Mutating a nanobody against a Microbacterium HMA domain-containing protein

The target is an HMA domain-containing protein from Microbacterium.

Target sequence: MGARGAVGTRTRRIMTQDLADIQLLRIDGMTCSHCEHSVTEALVALPEIAAVTADAAAGTARIEAVGALDLDRIDAAVTEAGYRLVR

Starting nanobody, numbered sequentially along the chain: DVQLQESGGGSVQAGGSLTLSCTASGLDSRNINTGWYRQAPGKERELIATIKRDGRTVYKDSVQGRFIITRDNTGDNTKSTVTLQMNRLKPEDTAVYYCNTFDIIRIKSTWGQGTRVTVSS

In silico complex, binder last:
């Protein structure tokens, strides 16, 4: 519950919309900044993905997309780039 | 440094049209995806349309067929003008609209300040 630890006050959070357009992906194999560019290029090539922020130190990529993410397509793109999506 | 200016917001009756403009400079437009986001009162900001650096466009279902995103190719790659033509506007389209440029080489986003659109019944 992290930042949403307010108990018993505004019980209705906007739950249906909280994280709809942003996903944080875990990606193994990124070791440096050129890996970040490779992952970014691979993911941003997918039509629905507008922006990607890859962080090699954290092993993550933040995705901004139109609509829901297709994890199978993302997995394929990451794999082709030489990395591994943690599912 | 990227300089980004949005314009074209305002008030319109339902069924009307508006055109939003996003003018950016200090960039290499060949490396830029541009997205239009909107945030309605009480809602999360949502990405509704994007034009990719290769010219492909993608739309959220709620605006598909009514909104058209285009990029002006002037031959000056240091500038980018992207428009959002909004047709058959509905009260549900009332929101602050934001332009975002994402540089795929620098891995950097730049955001506009927002332009308000109000659609009256």
């Amino acid at each position: 519950m992290g930042a949403r630890g307010a108990v018993g006050t505004r019980t209705r959070r906007i739950m249906t919309q909280d994280l709809a357009d942003i996903q944080l992906l875990r990606i193994d194999g990124m070791t440096c900044s050129h890996c970040e560019h490779s992952v970014t290029e691979a993911l941003v090539a997918l039509p629905e993905i507008a922006a990607v922020t890859a962080d090699a130190a954290a092993g993550t990529a933040r995705i901004e997309a139109v609509g829901a993410l297709d994890l199978d397509r993302i997995d394929a793109a990451v794999t082709e780039a030489g990395y591994r999506l943690v599912r | 440094d990227v300089q980004l200016q949005e314009s074209g917001g305002g008030s319109v009756q339902a069924g009307g049209s508006l055109t939003l403009s996003c003018t950016a400079s200090g960039l290499d437009s060949r490396n830029i995806n541009t997205g239009w986001y909107r945030q309605a009162p009480g809602k999360e900001r949502e990405l509704i349309a994007t034009i990719k650096r290769d010219g492909r466009t993608v739309y959220k279902d709620s605006v598909q067929g009514r909104f058209i995103i285009t990029r002006d190719n002037t031959g000056d790659n240091t500038k980018s003008t992207v428009t959002l033509q909004m047709n058959r506007l509905k009260p549900e389209d009332t929101a602050v609209y934001y332009c975002n440029t994402f540089d795929i080489i620098r891995i950097k986003s730049t955001w506009g300040q927002g332009t308000r659109v109000t659609v009256s019944s």

All structures and outcomes here are computed predictions, not measurements.

1. Q: Binder Asn33 in CDR1 hydrogen-bonds to the backbone of target Ala50, and Ile107 in CDR3 rests against target His37 and Thr40. Where does N33Y/I107P land relative to the starting design?

A: Far below it in predicted binding, so the start remains the incumbent. No reliable binding arrangement emerges, and either mutation could be responsible.

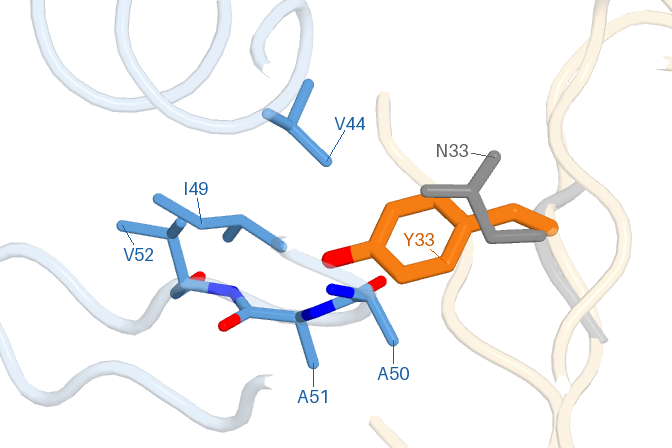
N33Y overlaid on the earlier pose, old side chain gray and new orange, with target residues including Ala50 in blue. These views use one predicted model apiece and draw its polar contacts as dashes; only those that persist from model to model count as bonds in the text.

2. Q: Is I107R alone, replacing that contact with the target helix at His37 and Thr40, tolerated without loss of affinity?

A: Yes, predicted affinity even improves, making this the incumbent. Arg107 keeps both contacts, hydrogen-bonds to His37 and forms a salt bridge with target Glu36, while binder Arg56 meets target Pro47. A long polar side chain probably suits this polar helix face.

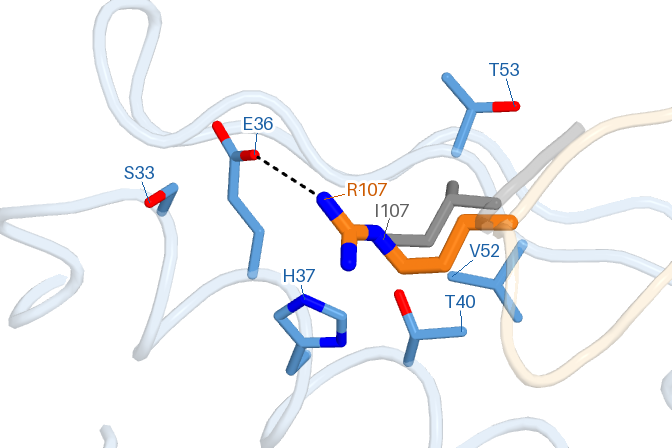
I107R beside target Glu36, His37 and Thr40.

3. Q: R107Q removes the charge paired with target Glu36. I'm curious: does it leave the target bound more firmly?

A: No, about as firmly in the prediction, and Arg107 stays. Gln107 touches and hydrogen-bonds to target Thr40, and binder Arg53 gains a salt bridge to target Glu41, which may offset the lost one.

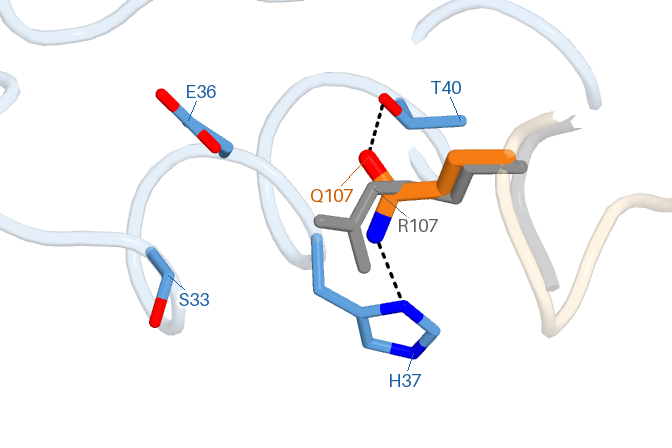
R107Q near target Glu36, His37 and Thr40.

4. Q: N33G/R107Y replaces the binder's links to target Ala50 and to Glu36, His37 and Thr40. Should I prioritize making it?

A: No, predicted binding falls sharply. The pose shifts, Gly33 has no lasting contact, and Tyr107 lies against target His37, Thr40 and Glu41, hydrogen-bonding to the last. Losing the Ala50 bond, the Glu36 bridge or both may explain the drop.

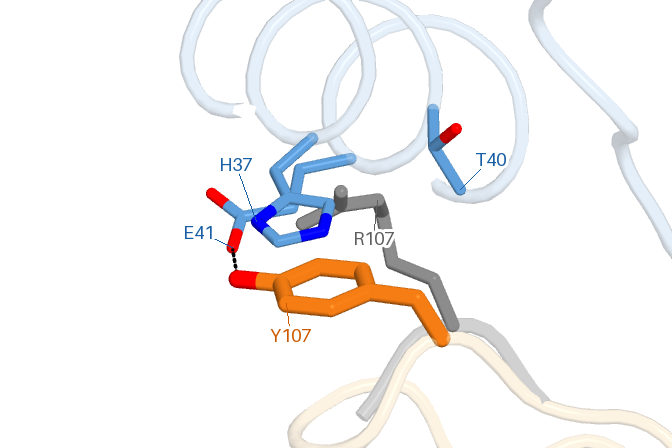
R107Y near target His37, Thr40 and Glu41, with the old binder overlaid on the new pose.

5. Q: How would R107N, shortening the residue that spans target Glu36, His37 and Thr40, change the interaction?

A: It is predicted to weaken it. Asn107 makes only a hydrogen bond to Thr40, and probably lacks the reach to lie along the helix as arginine or glutamine can.

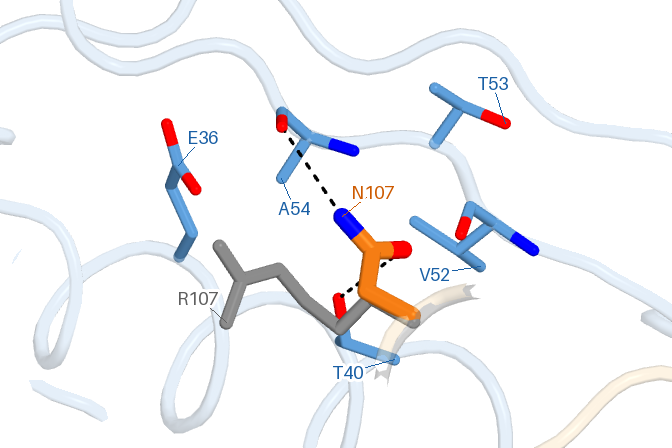
R107N near target Glu36 and Thr40, shown in the new pose.

6. Q: Phe102 in CDR3 nestles among target Thr40, Val44, Ala51 and Val52. Where does F102A land relative to the incumbent?

A: Far below it in predicted binding, with no dependable complex. A methyl group presumably cannot cover this largely hydrophobic patch between helix and strand.

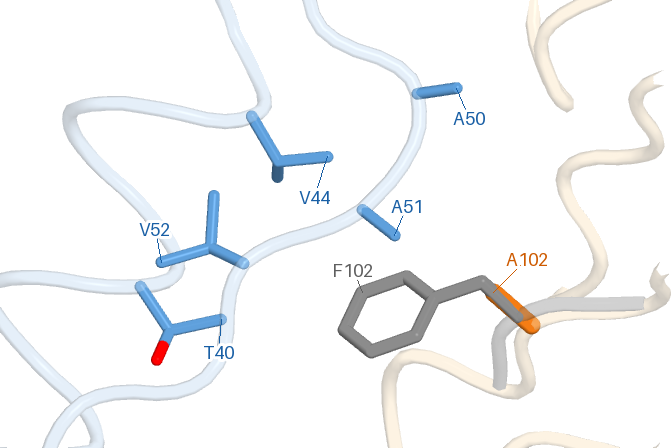
F102A in the earlier pose, among target Thr40, Val44, Ala51 and Val52.

7. Q: Binder Asn33 bonds to target Ala50, while Ile105 in CDR3 grazes target His37. Is N33Y/I105A tolerated without loss of affinity?

A: No, much predicted affinity is lost, and the binder's placement becomes uncertain. Both candidates containing Tyr33 fare this way, suggesting a poor fit for the ring, though neither isolates it.

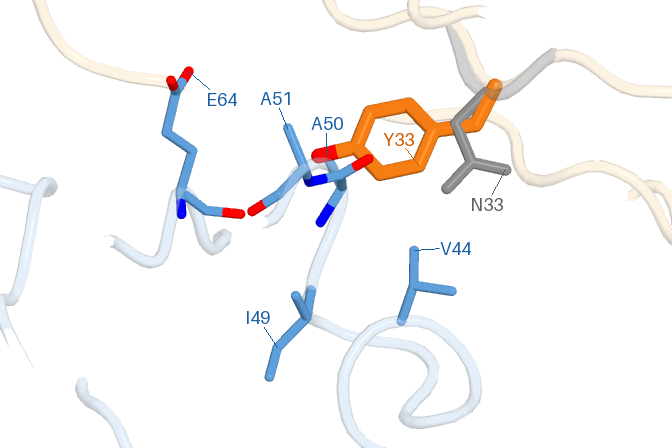
N33Y in the earlier pose, near target Ile49, Ala50 and Glu64.

8. Q: N33G alone removes the side chain bonded to target Ala50. Does it leave the target bound more firmly?

A: No, far less firmly by prediction, with no convincing pose. Since glycine adds no bulk, the asparagine's hydrogen bond probably matters, although added flexibility could contribute.

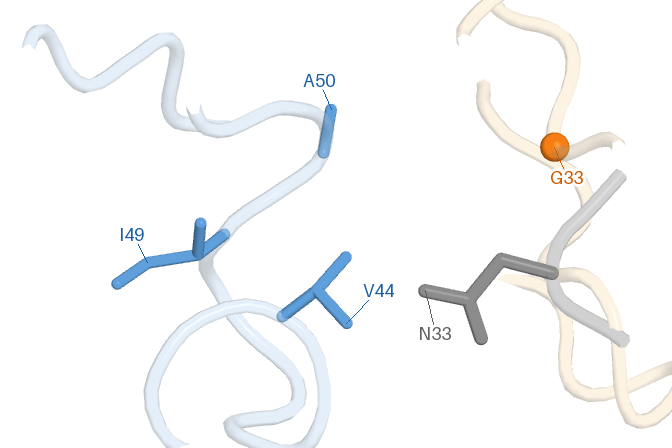
N33G near target Val44, Ile49 and Ala50.

9. Q: Arg56 in CDR2 leans on target Pro47, and binder Ile105 brushes target His37. Should I prioritize R56H/I105V?

A: There is no particular reason to; predicted binding is about unchanged, and the incumbent stays. His56 only skims Pro47 and Val105 still brushes His37, suggesting that both positions are peripheral.

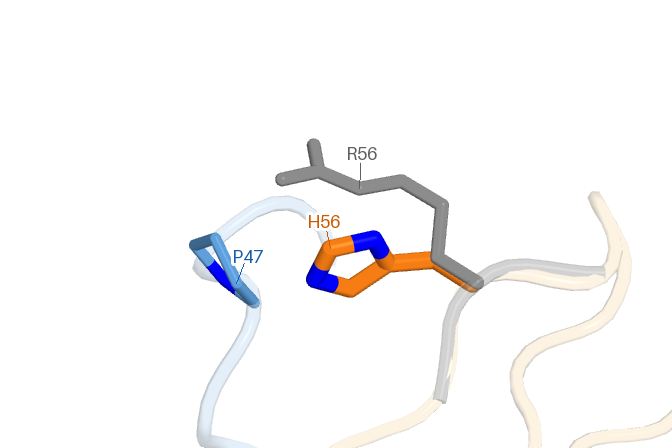
R56H beside target Pro47, shown in the new pose.

10. Q: Ser109 in CDR3 just reaches target Ala51. How would S109I change the interaction?

A: It is predicted to strengthen it, and this candidate becomes the incumbent. Ile109 sits against Ala51, likely burying nonpolar strand surface that the small, polar serine leaves open.

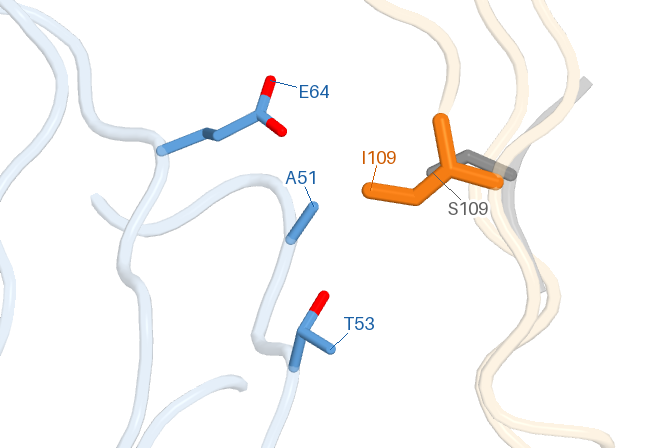
S109I near target Ala51, Thr53 and Glu64.

11. Q: Lys52 in CDR2 hydrogen-bonds to the target backbone at Val44, Leu46, Pro47 and Ile49, and binder Phe102 covers the hydrophobic patch. Where does K52W/F102Q land against the incumbent?

A: Far below it in predicted binding, without a trustworthy pose. Tryptophan probably cannot reproduce lysine's bonds and glutamine likely covers the patch poorly, but their effects cannot be separated.

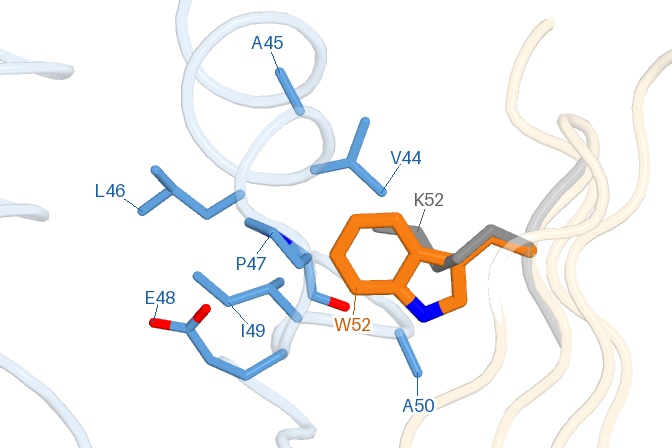
K52W in the earlier pose, near target Val44, Leu46, Pro47 and Ile49.

12. Q: F102Y adds a hydroxyl to the ring contacting target Thr40, Val44, Ala51 and Val52. Is it tolerated without loss of affinity?

A: No, predicted affinity drops. Tyr102 hydrogen-bonds to the Val52 backbone but leaves Thr40, and binder Arg107 loses its contact and salt bridge with target Glu36. Accommodating the hydroxyl may pull CDR3 away from the helix.

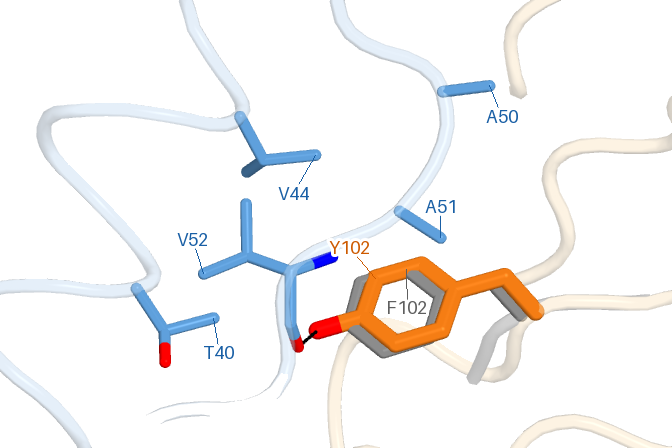
F102Y among target Thr40, Val44, Ala51 and Val52.

13. Q: Thr50 in CDR2 fits against target Ala50 and Val66. I'd appreciate your insight: does T50H hold the target more firmly?

A: No, less firmly, as modelled. His50 contacts target Glu48 and Ala50 and bonds to the Pro47 backbone, but gives up Val66. Binder Lys52 now touches Pro47 without bonding to it, and Arg56 loses it, so the ring may disturb its neighbours.

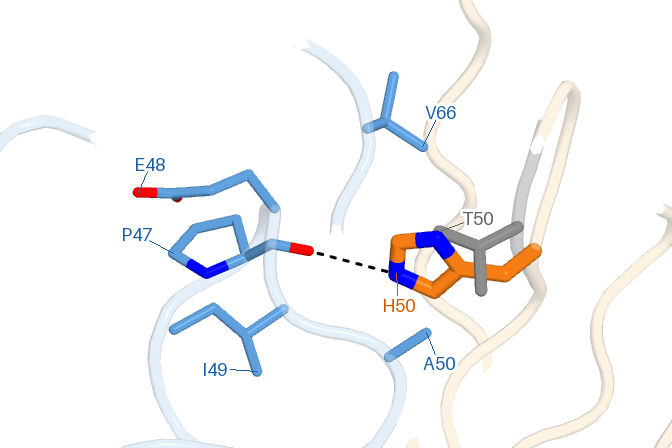
T50H near target Pro47, Glu48, Ala50 and Val66.

14. Q: Binder Thr50 contacts target Ala50 and Val66, and Ile104 in CDR3 contacts target Val44. Should I prioritize T50A/I104M?

A: No, predicted binding falls steeply. The new alanine only grazes target Ala50, Met104 skims target His37 and Val44, and binder Arg56 leaves target Pro47. Looser packing at either site may be responsible.

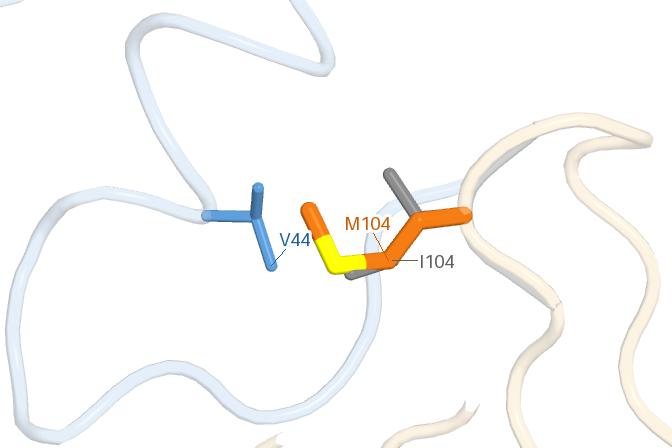
I104M beside target Val44, shown in the new pose.

15. Q: Val58 in CDR2 lies against target Pro47, Glu48 and Val66. How would V58F change the interaction?

A: It is expected to weaken it greatly. Phe58 keeps Pro47 and Val66 but loses Glu48. That hardly explains so large a drop; the ring may simply be too bulky.

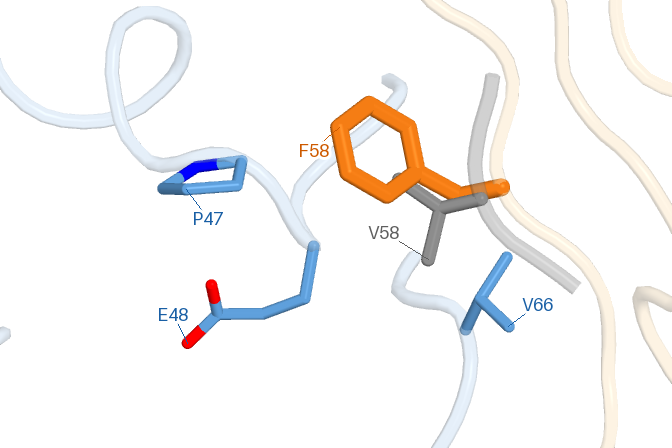
V58F near target Pro47, Glu48 and Val66.

16. Q: Binder Thr50 touches target Ala50 and Val66, while Asn100 in CDR3 has no consistent partner. Where does T50S/N100Y land against the incumbent?

A: Far below it in predicted binding. The pose shifts, with Tyr100 against target Ala50 and Ser50 scarcely reaching it. Target Pro47 loses its bond to binder Lys52 and its contact with Arg56. The missing methyl or the added ring could be the cause.

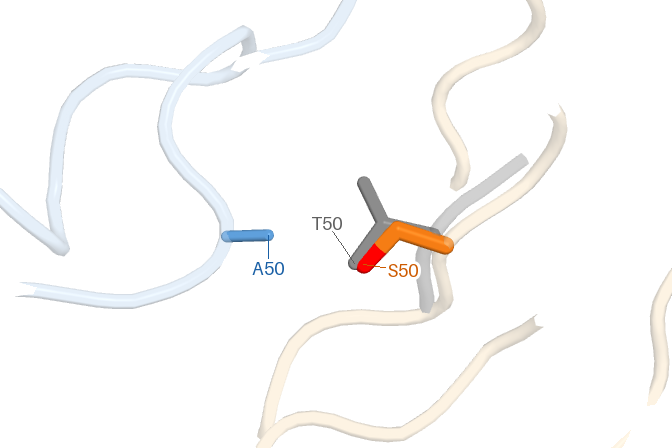
T50S beside target Ala50, shown in the new pose.

17. Q: Is I109Q, replacing the side chain resting on target Ala51, tolerated without loss of affinity?

A: No, predicted affinity falls heavily, and no reliable complex emerges. With serine also trailing isoleucine, this position appears to prefer a hydrophobic residue.

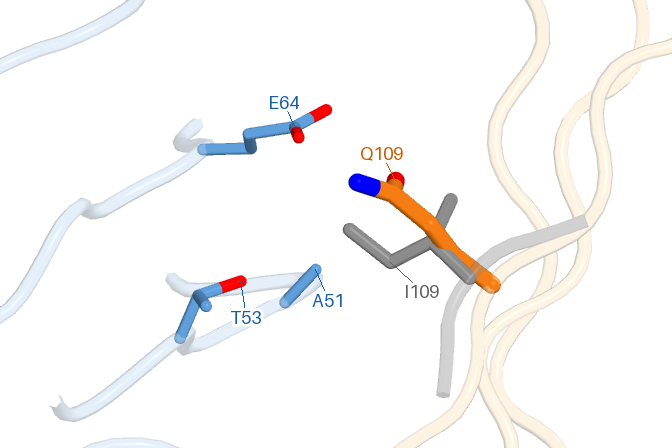
I109Q in the earlier pose, near target Ala51, Thr53 and Glu64.

18. Q: Asp28 in CDR1 makes no lasting target contact, and Tyr59 in CDR2 grazes target Val66. Does D28T/Y59E leave the target bound more firmly?

A: Yes, more firmly by prediction, and it becomes the incumbent. Thr28 still lacks a partner and Glu59 still grazes Val66, so the contacts explain neither the gain nor which mutation provides it.

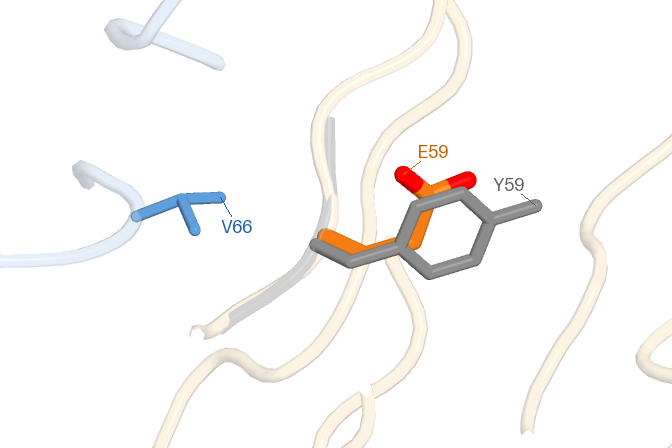
Y59E beside target Val66.

The best design carries D28T/Y59E/I107R/S109I and is predicted to bind far better than the start, with a confidently modelled interface.

Final sequence: DVQLQESGGGSVQAGGSLTLSCTASGLTSRNINTGWYRQAPGKERELIATIKRDGRTVEKDSVQGRFIITRDNTGDNTKSTVTLQMNRLKPEDTAVYYCNTFDIIRRKITWGQGTRVTVSS

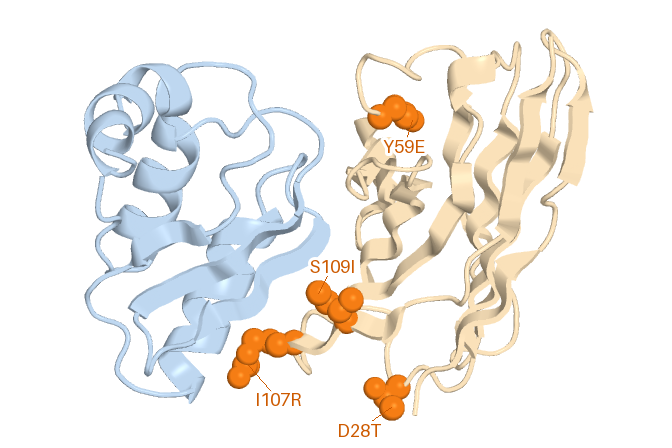
The final complex, target pale blue and binder pale orange, with mutated side chains as orange spheres.

The predictions favor a binder that hydrogen-bonds to the target's backbone and covers the nonpolar surface nearby. Binder Asn33 bonds to target Ala50, and Lys52 to the target's Val44 to Ile49 turn. Binder Phe102 supplies a plain aromatic ring between helix and strand, with hydrophobic Ile104 on target Val44 and Ile109 on target Ala51. Compact, branched side chains suit binder positions 50 and 58 near target Val66, and a long polar one, arginine or glutamine, suits position 107 along the helix.

They disfavor removing binder Asn33, shrinking Phe102 or adding a hydroxyl to it, placing rings at 50 or 58, shortening 107 to asparagine, and making 109 polar. A new hydrogen bond is no assurance of better predicted binding when it costs existing contacts.